Shaping an antibody against a carboxymuconolactone decarboxylase family protein

The surface this antibody covers is mostly helical, with aromatic and aliphatic side chains lying among charged ones. It belongs to a carboxymuconolactone decarboxylase family protein from Roseovarius indicus, and the binder is an Fv, a pair of heavy and light variable domains. All structures and binding effects here come from computer models, not from measurements.

Target sequence, possibly one domain of the protein: MSEKHDAGMAVRRRVLGEAHVDRAEAAKTPLDAPFQEMITEGAWGTVWASDAISLRERSMLTLALLAATGNFEEIPMHIRATARTGASARDVAEAFQHVAV

Starting antibody: VH: QVQLQQPGAELVRPGASVKLSCKASGYSLDDTLMNWFKQRPDQGLEWIGRISPEYGVAHYNQKFKDKAILTVDRSSSTAYMQLSSLTSEDSAVYYCTRTIRFFFIAFPFAYWGQGTSVTVSS VL: DVVMTQTPLSLPVSLGDQASISCRSSQTLLNLLGGNNLHWYLQKPGQSPKLLIYKVSNRASGVPDRFSGSGSGTDFTLKISRVEAEDLGVYFCSQNHLTSATFGGGTKLEIK

This is the structural model for those sequences.
């Protein structure tokens, strides 16, 4: 509904894929809906929608942060997203090297 | 409608293992995490760990990493927790609960199973 | 590990009283996106926990407005403006910070 929501949803679809987002939206529940909105506007519409750095760069940063904070269960989703953000296998390896140092 | 179905009770002997089930229905497993908690009457709720049903990747509370193994069967939408080398300290109610998680934002535990009461006795 | 400390452990009340429950965390609960991941639950006897308040002050769907939450950082409070019989049970605060999830020890709201 808001401008942030629309921008966030557009970026979310671009990064994660239309089919993935369609499934998530169709499965949304009344208790989940406020939380999904917080992600859509806060993460997607505020951070990922900015063009200050590329989607490729954002993917590399996201993977490094997930690894450094031990959020390993989210890494596979964001590795799959690299097909849409343009981060190569080399880019991912380089991002993880920063975590290792 | 979101439902997490757990069996009501398990009676097991010391030293044995038990595999607790949590059948999920009414929602997509994508972008969700299944969490498990232990509750003893005088100890409150202890977080055991969580697993990504989509990817099968688990994260454990260090206290439980040698006690619990979390798995998921996506085809049946059923999460499992195996508890090994059971002692009387493992007698408790075990809950599954699911949350949405994205990046570093962990949402509250909005949907809970009814719990499985595990009794370890000789 | 983030330790959640609740006070009091037992809170006897008369119906219609105001009730106040405190929760302290051993570390700030402010997440990387600027929110506090502090939640409140009610567990009635023989039932699983039920979400009441999420992210400090937001009432979950179906929760009456007599429940309110406040606080920031490490100190949080749940208030019930007029206790009703259906409000009796054990209240828990909880956090889902970065690498773990923990609950407070609980506060039993019971009749005097």
């Amino acid at each position: 509904m808001s401008e942030k929501h629309d921008a966030g949803m557009a970026v979310r679809r671009r990064v994660l894929g239309e089919a993935h987002v369609d499934r998530a939206e169709a499965a949304k529940t009344p208790l989940d809906a406020p939380f999904q909105e917080m992600i859509t506007e806060g993460a997607w519409g505020t951070v990922w929608a900015s063009d200050a750095i590329s989607l490729r760069e954002r993917s590399m940063l996201t993977l490094a942060l997930l690894a450094a904070t031990g959020n390993f269960e989210e890494i596979p989703m964001h590795i799959r997203a690299t097909a849409r953000t343009g981060a190569s296998a080399r880019d991912v390896a380089e991002a993880f090297q920063h975590v290792a140092v | 409608q979101v439902q997490l179905q757990q069996p009501g009770a398990e009676l097991v002997r010391p030293g044995a293992s038990v595999k607790l089930s949590c059948k999920a229905s009414g929602y997509s497993l994508d972008d969700t995490l299944m969490n498990w908690f232990k509750q003893r009457p005088d100890q409150g709720l202890e977080w055991i760990g969580r697993i990504s049903p989509e990817y099968g990747v688990a994260h454990y509370n260090q206290k439980f990493k040698d006690k619990a193994i979390l798995t998921v069967d996506r085809s049946s939408s059923t999460a499992y927790m195996q508890l090994s080398s059971l002692t009387s300290e493992d007698s408790a109610v075990y809950y599954c609960t699911r949350t949405i998680r994205f990046f570093f934002i962990a949402f509250p535990f909005a949907y809970w199973g009814q719990g499985t009461s595990v009794t370890v006795s000789s | 590990d983030v330790v959640m400390t609740q006070t009091p452990l037992s809170l006897p009340v008369s119906l219609g009283d105001q009730a106040s429950i405190s929760c302290r965390s051993s570390q700030t609960l402010l997440n990387l996106l600027g929110g506090n991941n502090l939640h409140w639950y009610l567990q009635k006897p023989g039932q699983s926990p039920k979400l009441l308040i999420y992210k400090v002050s937001n009432r979950a769907s179906g929760v009456p407005d007599r429940f309110s939450g406040s606080g920031s950082g490490t100190d949080f409070t749940l208030k019930i403006s007029r206790v009703e019989a259906e409000d009796l049970g054990v209240y828990f605060c909880s956090q889902n910070h970065l690498t773990s999830a923990t609950f407070g020890g609980g506060t039993k709201l019971e009749i005097k």

Antibody residues carry H: or L: for the heavy or light chain, target residues have no prefix, and numbering is sequential along each chain. Each mutant is made from the incumbent, the best design so far, and compared with it.

At the start, CDR-H3 lays a cluster of phenylalanines against residues including Phe35, Ile39, Trp44, Trp48 and Leu66. Salt bridges join H:Asp30 to Arg23, H:Arg50 to Glu73 and H:Arg98 to Asp32.

What happens with H:L33K in CDR-H1, H:I105P in CDR-H3, and L:L33I and L:G34F in CDR-L1?

Result: The set is predicted to be beneficial, and this mutant becomes the incumbent. Where leucine only rested against Glu73, the positive H:Lys33 forms salt bridges with Glu73 and Glu74. The light-chain positions, previously without stable contacts, now engage: L:Ile33 meets Gly42 and Val47, and L:Phe34 meets Met38 and Ile39. H:Pro105 grazes Asn71, while H:Asp30 loses its salt bridge. Charge pairing and added packing may both contribute.

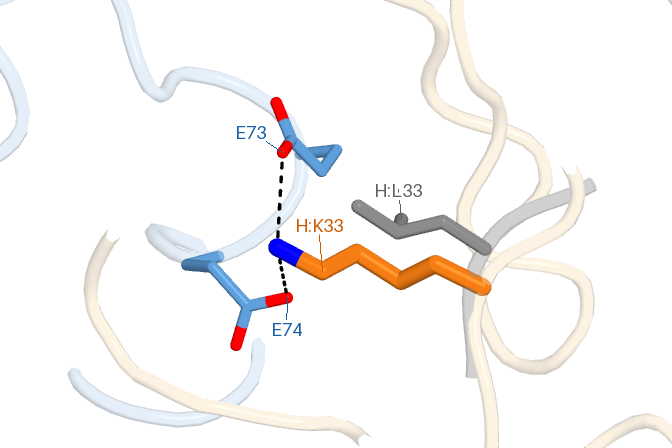
H:L33K beside Glu73 and Glu74, with the old side chain gray, the new one orange and target residues blue. Here and below, any dashes link polar atoms that lie close in one sampled model; the text follows the consensus of the predictions, so the two can differ.

How do H:Y27D, H:E54Y and H:A110I, one in each heavy-chain CDR, fare with the framework mutation L:Y54W?

Result: They are predicted to be deleterious. H:Ile110 extends from Leu31 to Asp32 and Phe35, and L:Trp54 also covers more surface. However, H:Tyr54 trades glutamate's salt bridge with Arg23 for contact with Pro76, and H:Asp31 leaves Arg23 and Ala24. The extra packing may not repay those losses.

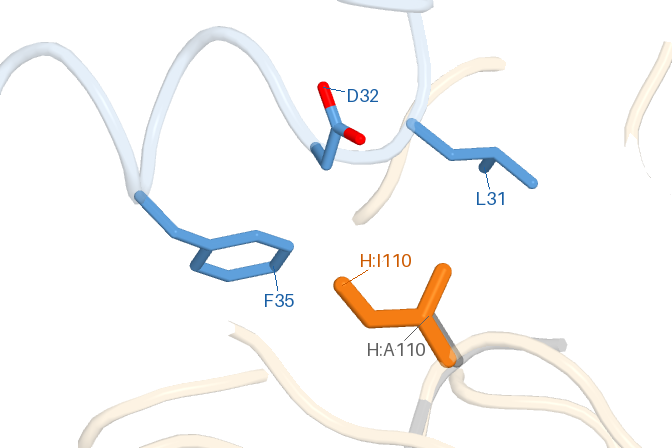
H:A110I with Leu31, Asp32 and Phe35.

What does H:F104V in CDR-H3 do alone?

Result: This mutation is predicted to be deleterious. Phenylalanine lies against Leu65, Leu66 and Thr69, whereas the valine mutant cannot be placed reliably. Valine is also hydrophobic, but probably too short to cover this patch.

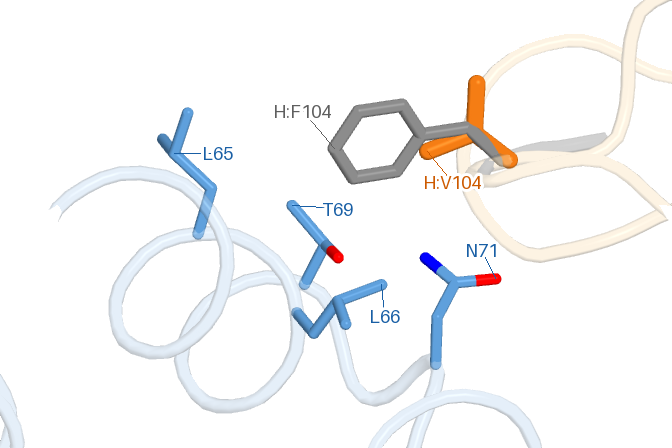
H:F104V near Leu65, Leu66, Thr69 and Asn71.

What follows from H:S52T in CDR-H2, H:R101V and H:F104W in CDR-H3, and L:Y54F?

Result: The combination is predicted to be deleterious. H:Val101 still touches Glu74 and Met77 but cannot make arginine's salt bridge to Glu74. H:Trp104 finds no lasting contact, suggesting that a larger ring does not simply substitute for phenylalanine. H:Thr52 stays on Glu73, and L:Phe54 on Phe35.

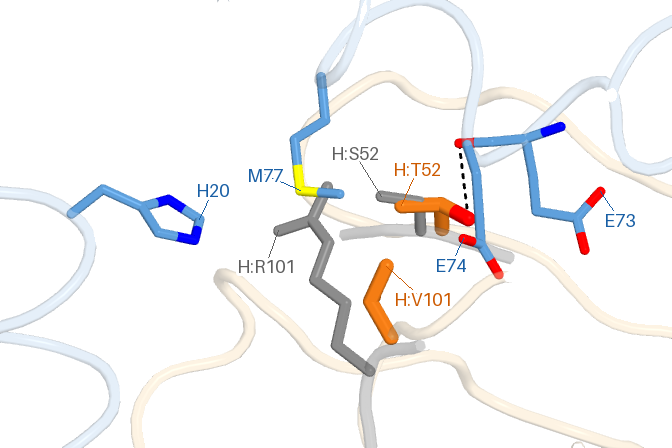
H:R101V and H:S52T with His20, Glu73, Glu74 and Met77.

How does the interface take H:D31S in CDR-H1, H:F102Y and H:F107Y in CDR-H3, and L:F34W?

Result: These mutations are predicted to be strongly deleterious, and no dependable binding arrangement emerges. The replaced phenylalanines all touch Ile39 in the incumbent. Added hydroxyls or bulk may suit that nonpolar neighborhood poorly, though no mutation can be singled out.

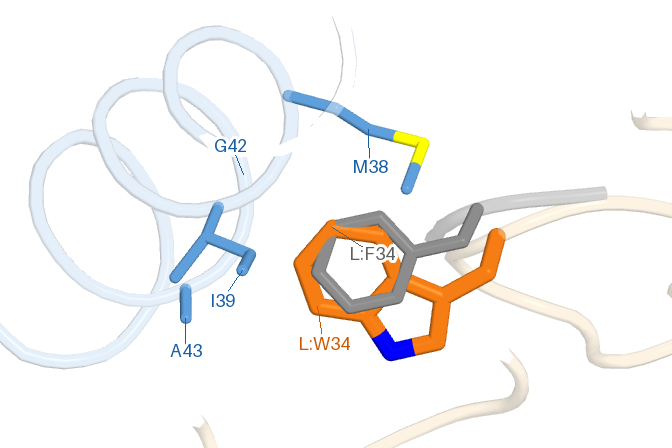
L:F34W beside Met38, Ile39, Gly42 and Ala43.

What about H:I100Y and H:F103N in CDR-H3, with L:Y54F and the CDR-L2 mutation L:A60W?

Result: The effect is predicted to be strongly deleterious, with the antibody's position uncertain. In the incumbent, H:Ile100 sits on Phe35, Gln36 and Ile39, and H:Phe103 on Trp44, Trp48 and His78. Tyrosine may crowd the first site, and the short, neutral asparagine may underfill the second.

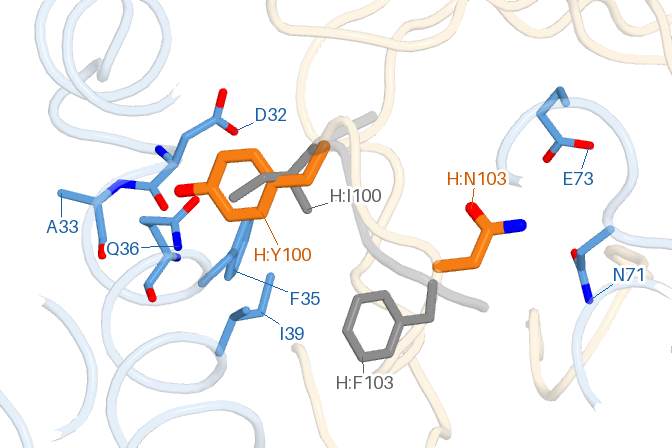
H:F103N and H:I100Y laid onto the earlier pose, near Asp32, Phe35, Gln36, Ile39 and Glu73.

Does the isomer swap H:I100L matter?

Result: It is predicted to be deleterious. Leucine keeps isoleucine's partners and adds Asp32, but H:Phe103 leaves Trp44 and Trp48 and picks up Leu66. Different branching seems to disturb packing farther along the loop.

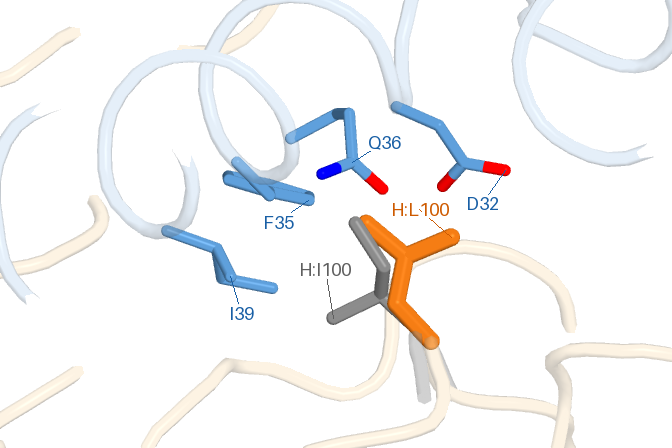
H:I100L with Asp32, Phe35, Gln36 and Ile39.

What comes of exchanging a ring for an acid with H:F103E?

Result: The exchange is predicted to be strongly beneficial, giving a new incumbent. The antibody shifts on the target. Where phenylalanine lay against Trp44, Trp48 and His78, glutamate forms a salt bridge with Arg12, hydrogen bonds with His20 and Trp44, and a backbone hydrogen bond to His78, while touching Leu16 and Met77.

The aromatic patch stays covered, because H:Phe104 now lies against Ile39, Ala43, Trp44, Trp48 and His78. The likely lesson is that a charge can pay off beside a hydrophobic site when it finds an opposite charge and hydrogen-bond donors.

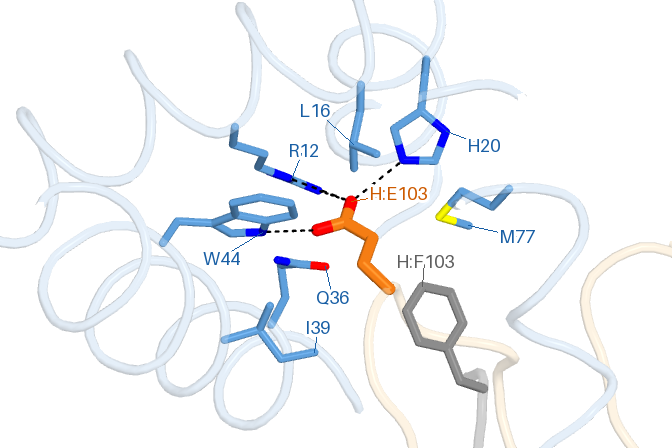
H:F103E, with the old binder laid onto the new pose, near Arg12, Leu16, His20, Trp44 and Met77.

How does H:R50K in CDR-H2 combine with H:F104V, H:P105I and H:Y111I in CDR-H3?

Result: Together they are predicted to be strongly deleterious, leaving no trustworthy pose. They remove the ring now covering the tryptophans, the proline against Leu66, Asn71 and Glu74, and the tyrosine on Leu31. Lysine retains the charge of H:Arg50 but may not reproduce its bonds to Glu73 and the Gly70 backbone.

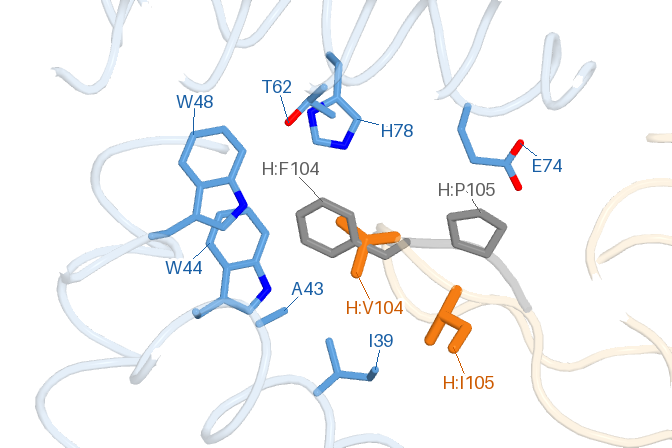
H:F104V and H:P105I with Ile39, Trp44, Trp48, Glu74 and His78.

What is the effect of H:S52W, the CDR-H3 mutations H:P108F and H:A110L, and L:Y54V?

Result: This group is predicted to be strongly deleterious. H:Trp52 rests on Glu73, H:Phe108 on Phe35, and H:Leu110 on Leu31, Asp32 and Phe35. Yet L:Val54 no longer reaches Met38, H:Arg50 loses its hydrogen bond to Gly70, and H:Tyr55 leaves Pro76. The added bulk may displace neighboring contacts.

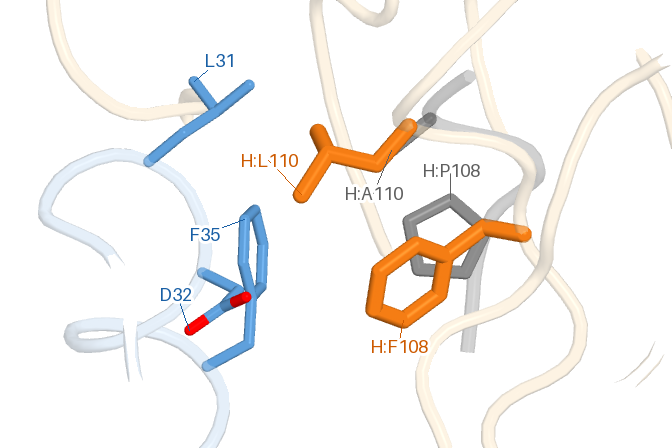
H:A110L and H:P108F beside Leu31, Asp32 and Phe35.

Where does H:Y55F in CDR-H2 lead, alongside H:E103S, L:F34A and L:Y54F?

Result: The change is predicted to be strongly deleterious, and the complex cannot be modelled with confidence. Serine lacks the charge and reach that glutamate brings to Arg12, a plausible cause. Removing the L:Phe34 ring from Ala43, or either tyrosine hydroxyl, could also matter.

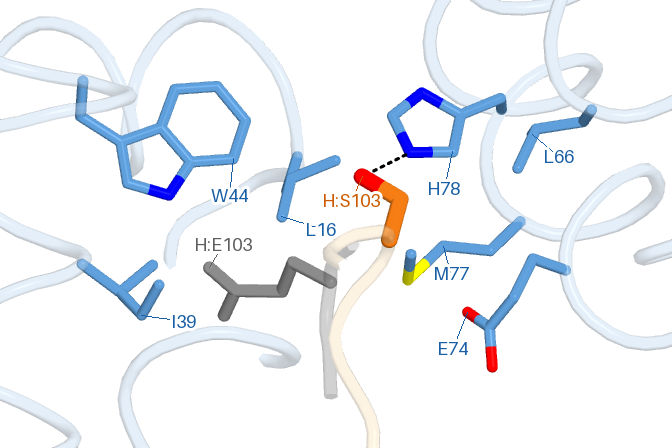
H:E103S among Leu16, Trp44, Met77 and His78.

What do H:D30E in CDR-H1, H:S52I, H:A110N and L:L98G in CDR-L3 bring?

Result: They are predicted to be beneficial, and all pass into the new incumbent. Where alanine only brushed Leu31 and Phe35, H:Asn110 settles against both and hydrogen-bonds to Asp32 and the Leu31 backbone. Its amide offers bonds that the isoleucine and leucine side chains tried there cannot.

H:Ile52 makes fuller contact with Glu73 than serine did, and L:Gly98 exchanges leucine's contact with Thr69 for a backbone hydrogen bond to Asn71. H:Glu30 has no stable partner, although neighboring H:Asp31 gains a salt bridge with Arg23. The credit belongs to the group.

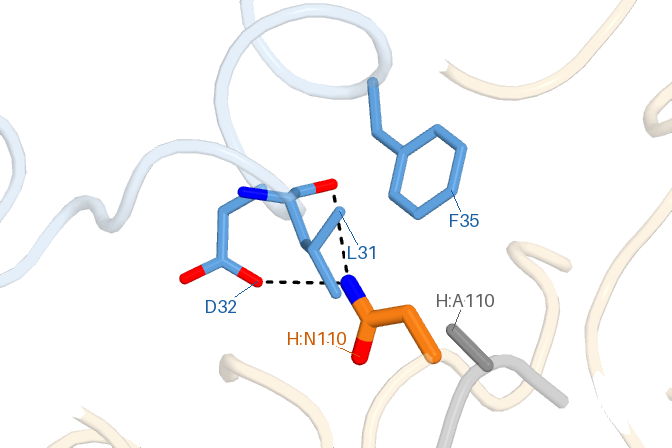
H:A110N with Leu31, Asp32 and Phe35.

How does a mutant carrying H:D31Y, H:I100E, H:E103F and L:G98L compare?

Result: Its mutations are predicted to be strongly deleterious, and its placement is unresolved. The acids that paired with Arg23 and Arg12 are gone. A new acid also replaces the isoleucine touching Asp32, where like charges might repel.

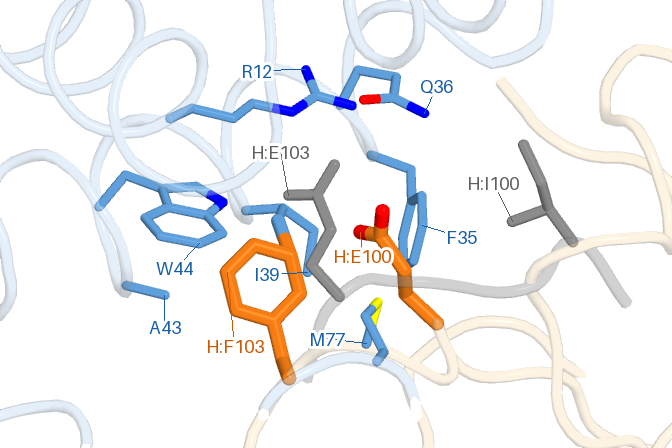
H:E103F and H:I100E near Arg12, Phe35, Gln36, Ile39 and Trp44.

And if H:D31Y and L:G98L come with H:R101Y and H:E103M?

Result: This set is predicted to be strongly deleterious. The pose changes, and H:Met103 lies on Thr62, Leu65 and Leu66, away from glutamate's polar partners. H:Tyr31 has a hydrogen bond to Arg23 in place of the salt bridge, H:Tyr101 rests on Glu74 and Met77, and L:Leu98 loses Asn71. The new packing apparently cannot replace the charge pairs.

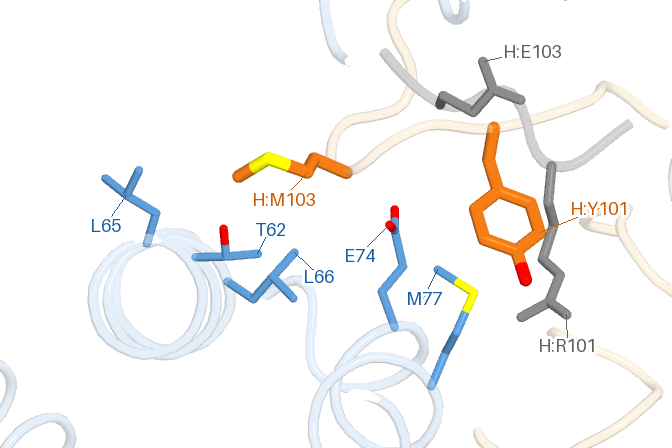
H:E103M and H:R101Y, with the old binder laid onto the new pose, near Thr62, Leu65, Leu66, Glu74 and Met77.

What does the added hydroxyl of H:F102Y do?

Result: It is predicted to be deleterious. Phenylalanine lies against Asp32, Phe35, Gln36 and Ile39. Tyrosine keeps Phe35 and Ile39 and hydrogen-bonds to Asp32, but no longer packs against Asp32 or Gln36. The new bond may be worth less than the close fit it replaces.

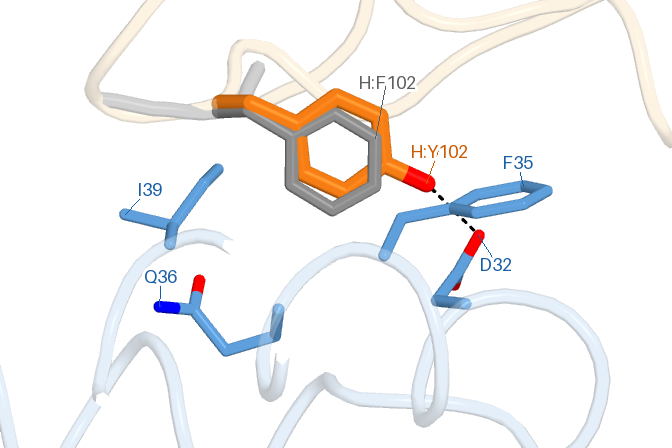
H:F102Y beside Asp32, Phe35, Gln36 and Ile39.

What happens when H:D31Y and H:I100L accompany the reversions H:E103F and H:N110A?

Result: The combination is predicted to be strongly deleterious, with no reliable model of the complex. It strips out side chains that bond to Arg23, Arg12, His20, Trp44 and Asp32. Losing H:Glu103 probably matters, given its effect alone, but the other mutations may share the cost.

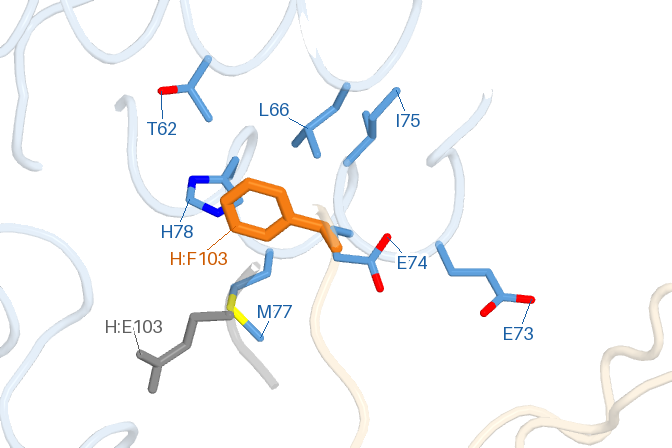
H:E103F laid onto the earlier pose, near Thr62, Leu66, Glu74, Met77 and His78.

How do H:D31Y, H:I52H, H:P105I and H:N110G perform together?

Result: They are predicted to be strongly deleterious, even with H:Glu103 retained. H:Ile105 meets Phe35 instead of proline's partners Leu66, Asn71 and Glu74, suggesting a rearranged loop. H:Gly110 loses asparagine's hydrogen bonds, and H:His52 comes away from Glu73. H:Tyr31 spreads along the helix around Arg23 but forfeits the salt bridge, and H:Lys33 loses its bridge to Glu74.

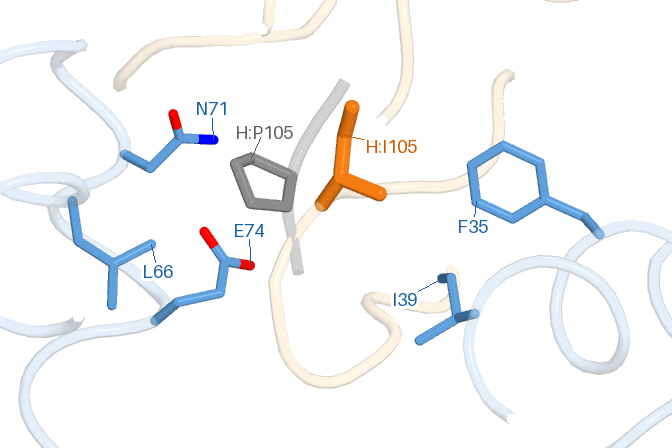
H:P105I with Phe35, Ile39, Leu66, Asn71 and Glu74.

What follows from H:D31G and H:I52Q with the CDR-H3 mutations H:R98L and H:F107Y?

Result: These are predicted to be strongly deleterious. H:Gly31 and H:Leu98 give up the salt bridges to Arg23 and Asp32, and H:Asn110 loses its hydrogen bonds despite being unchanged. H:Tyr107 keeps Phe35 and Ile39 but not Met38, while H:Gln52 stays on Glu73. The polar contacts around Asp32 may depend on one another.

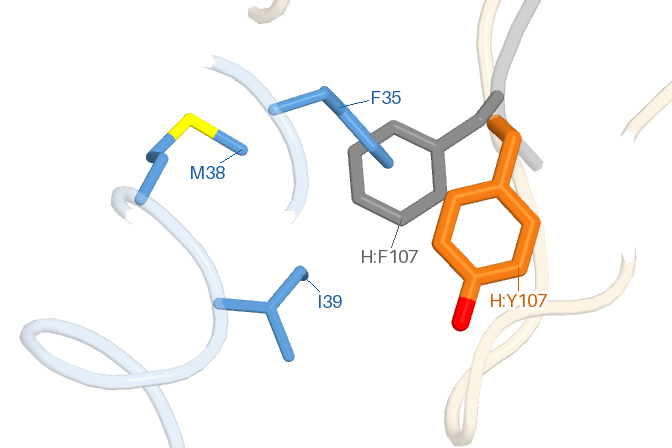
H:F107Y beside Phe35, Met38 and Ile39.

The best design overall carries H:D30E, H:L33K, H:S52I, H:F103E, H:I105P, H:A110N, L:L33I, L:G34F and L:L98G. It is predicted to be far better than the start, and its interface is modelled with confidence.

Its sequence: VH: QVQLQQPGAELVRPGASVKLSCKASGYSLEDTKMNWFKQRPDQGLEWIGRIIPEYGVAHYNQKFKDKAILTVDRSSSTAYMQLSSLTSEDSAVYYCTRTIRFEFPAFPFNYWGQGTSVTVSS VL: DVVMTQTPLSLPVSLGDQASISCRSSQTLLNLIFGNNLHWYLQKPGQSPKLLIYKVSNRASGVPDRFSGSGSGTDFTLKISRVEAEDLGVYFCSQNHGTSATFGGGTKLEIK

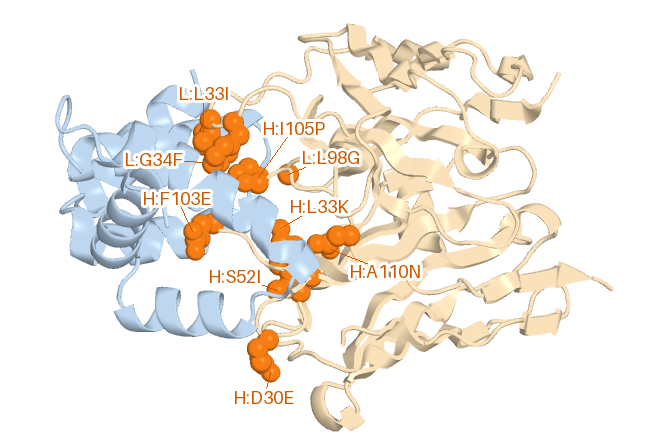
The whole final complex, with the target pale blue, the binder pale orange and side chains that differ from the start as orange spheres.

For this target, the predictions favor a CDR-H3 that sets an acid between phenylalanines. H:Glu103 has the clearest support, pairing with Arg12 and hydrogen-bonding to His20 and Trp44. H:Phe102 and H:Phe107 cover the surface around Phe35 and Ile39, H:Phe104 covers Trp44 and Trp48, and H:Pro105 sits against Leu66. L:Tyr54 adds packing on Phe35 and Met38.

Around that core, the predictions favor complementary polar groups: H:Asp31 for Arg23, H:Lys33 and H:Arg50 for the Glu73 and Glu74 patch, and H:Arg98 and H:Asn110 for Asp32. These preferences are less certain, as are those for H:Pro105, H:Phe107 and L:Tyr54, because they rest on grouped mutations.

The predictions argue against replacing H:Glu103 with a neutral residue, shrinking H:Phe104, or trading salt bridges for bulk. Even H:I100L and H:F102Y are disfavored, although each gains a local interaction, so a new contact should be weighed against what the rest of the interface gives up.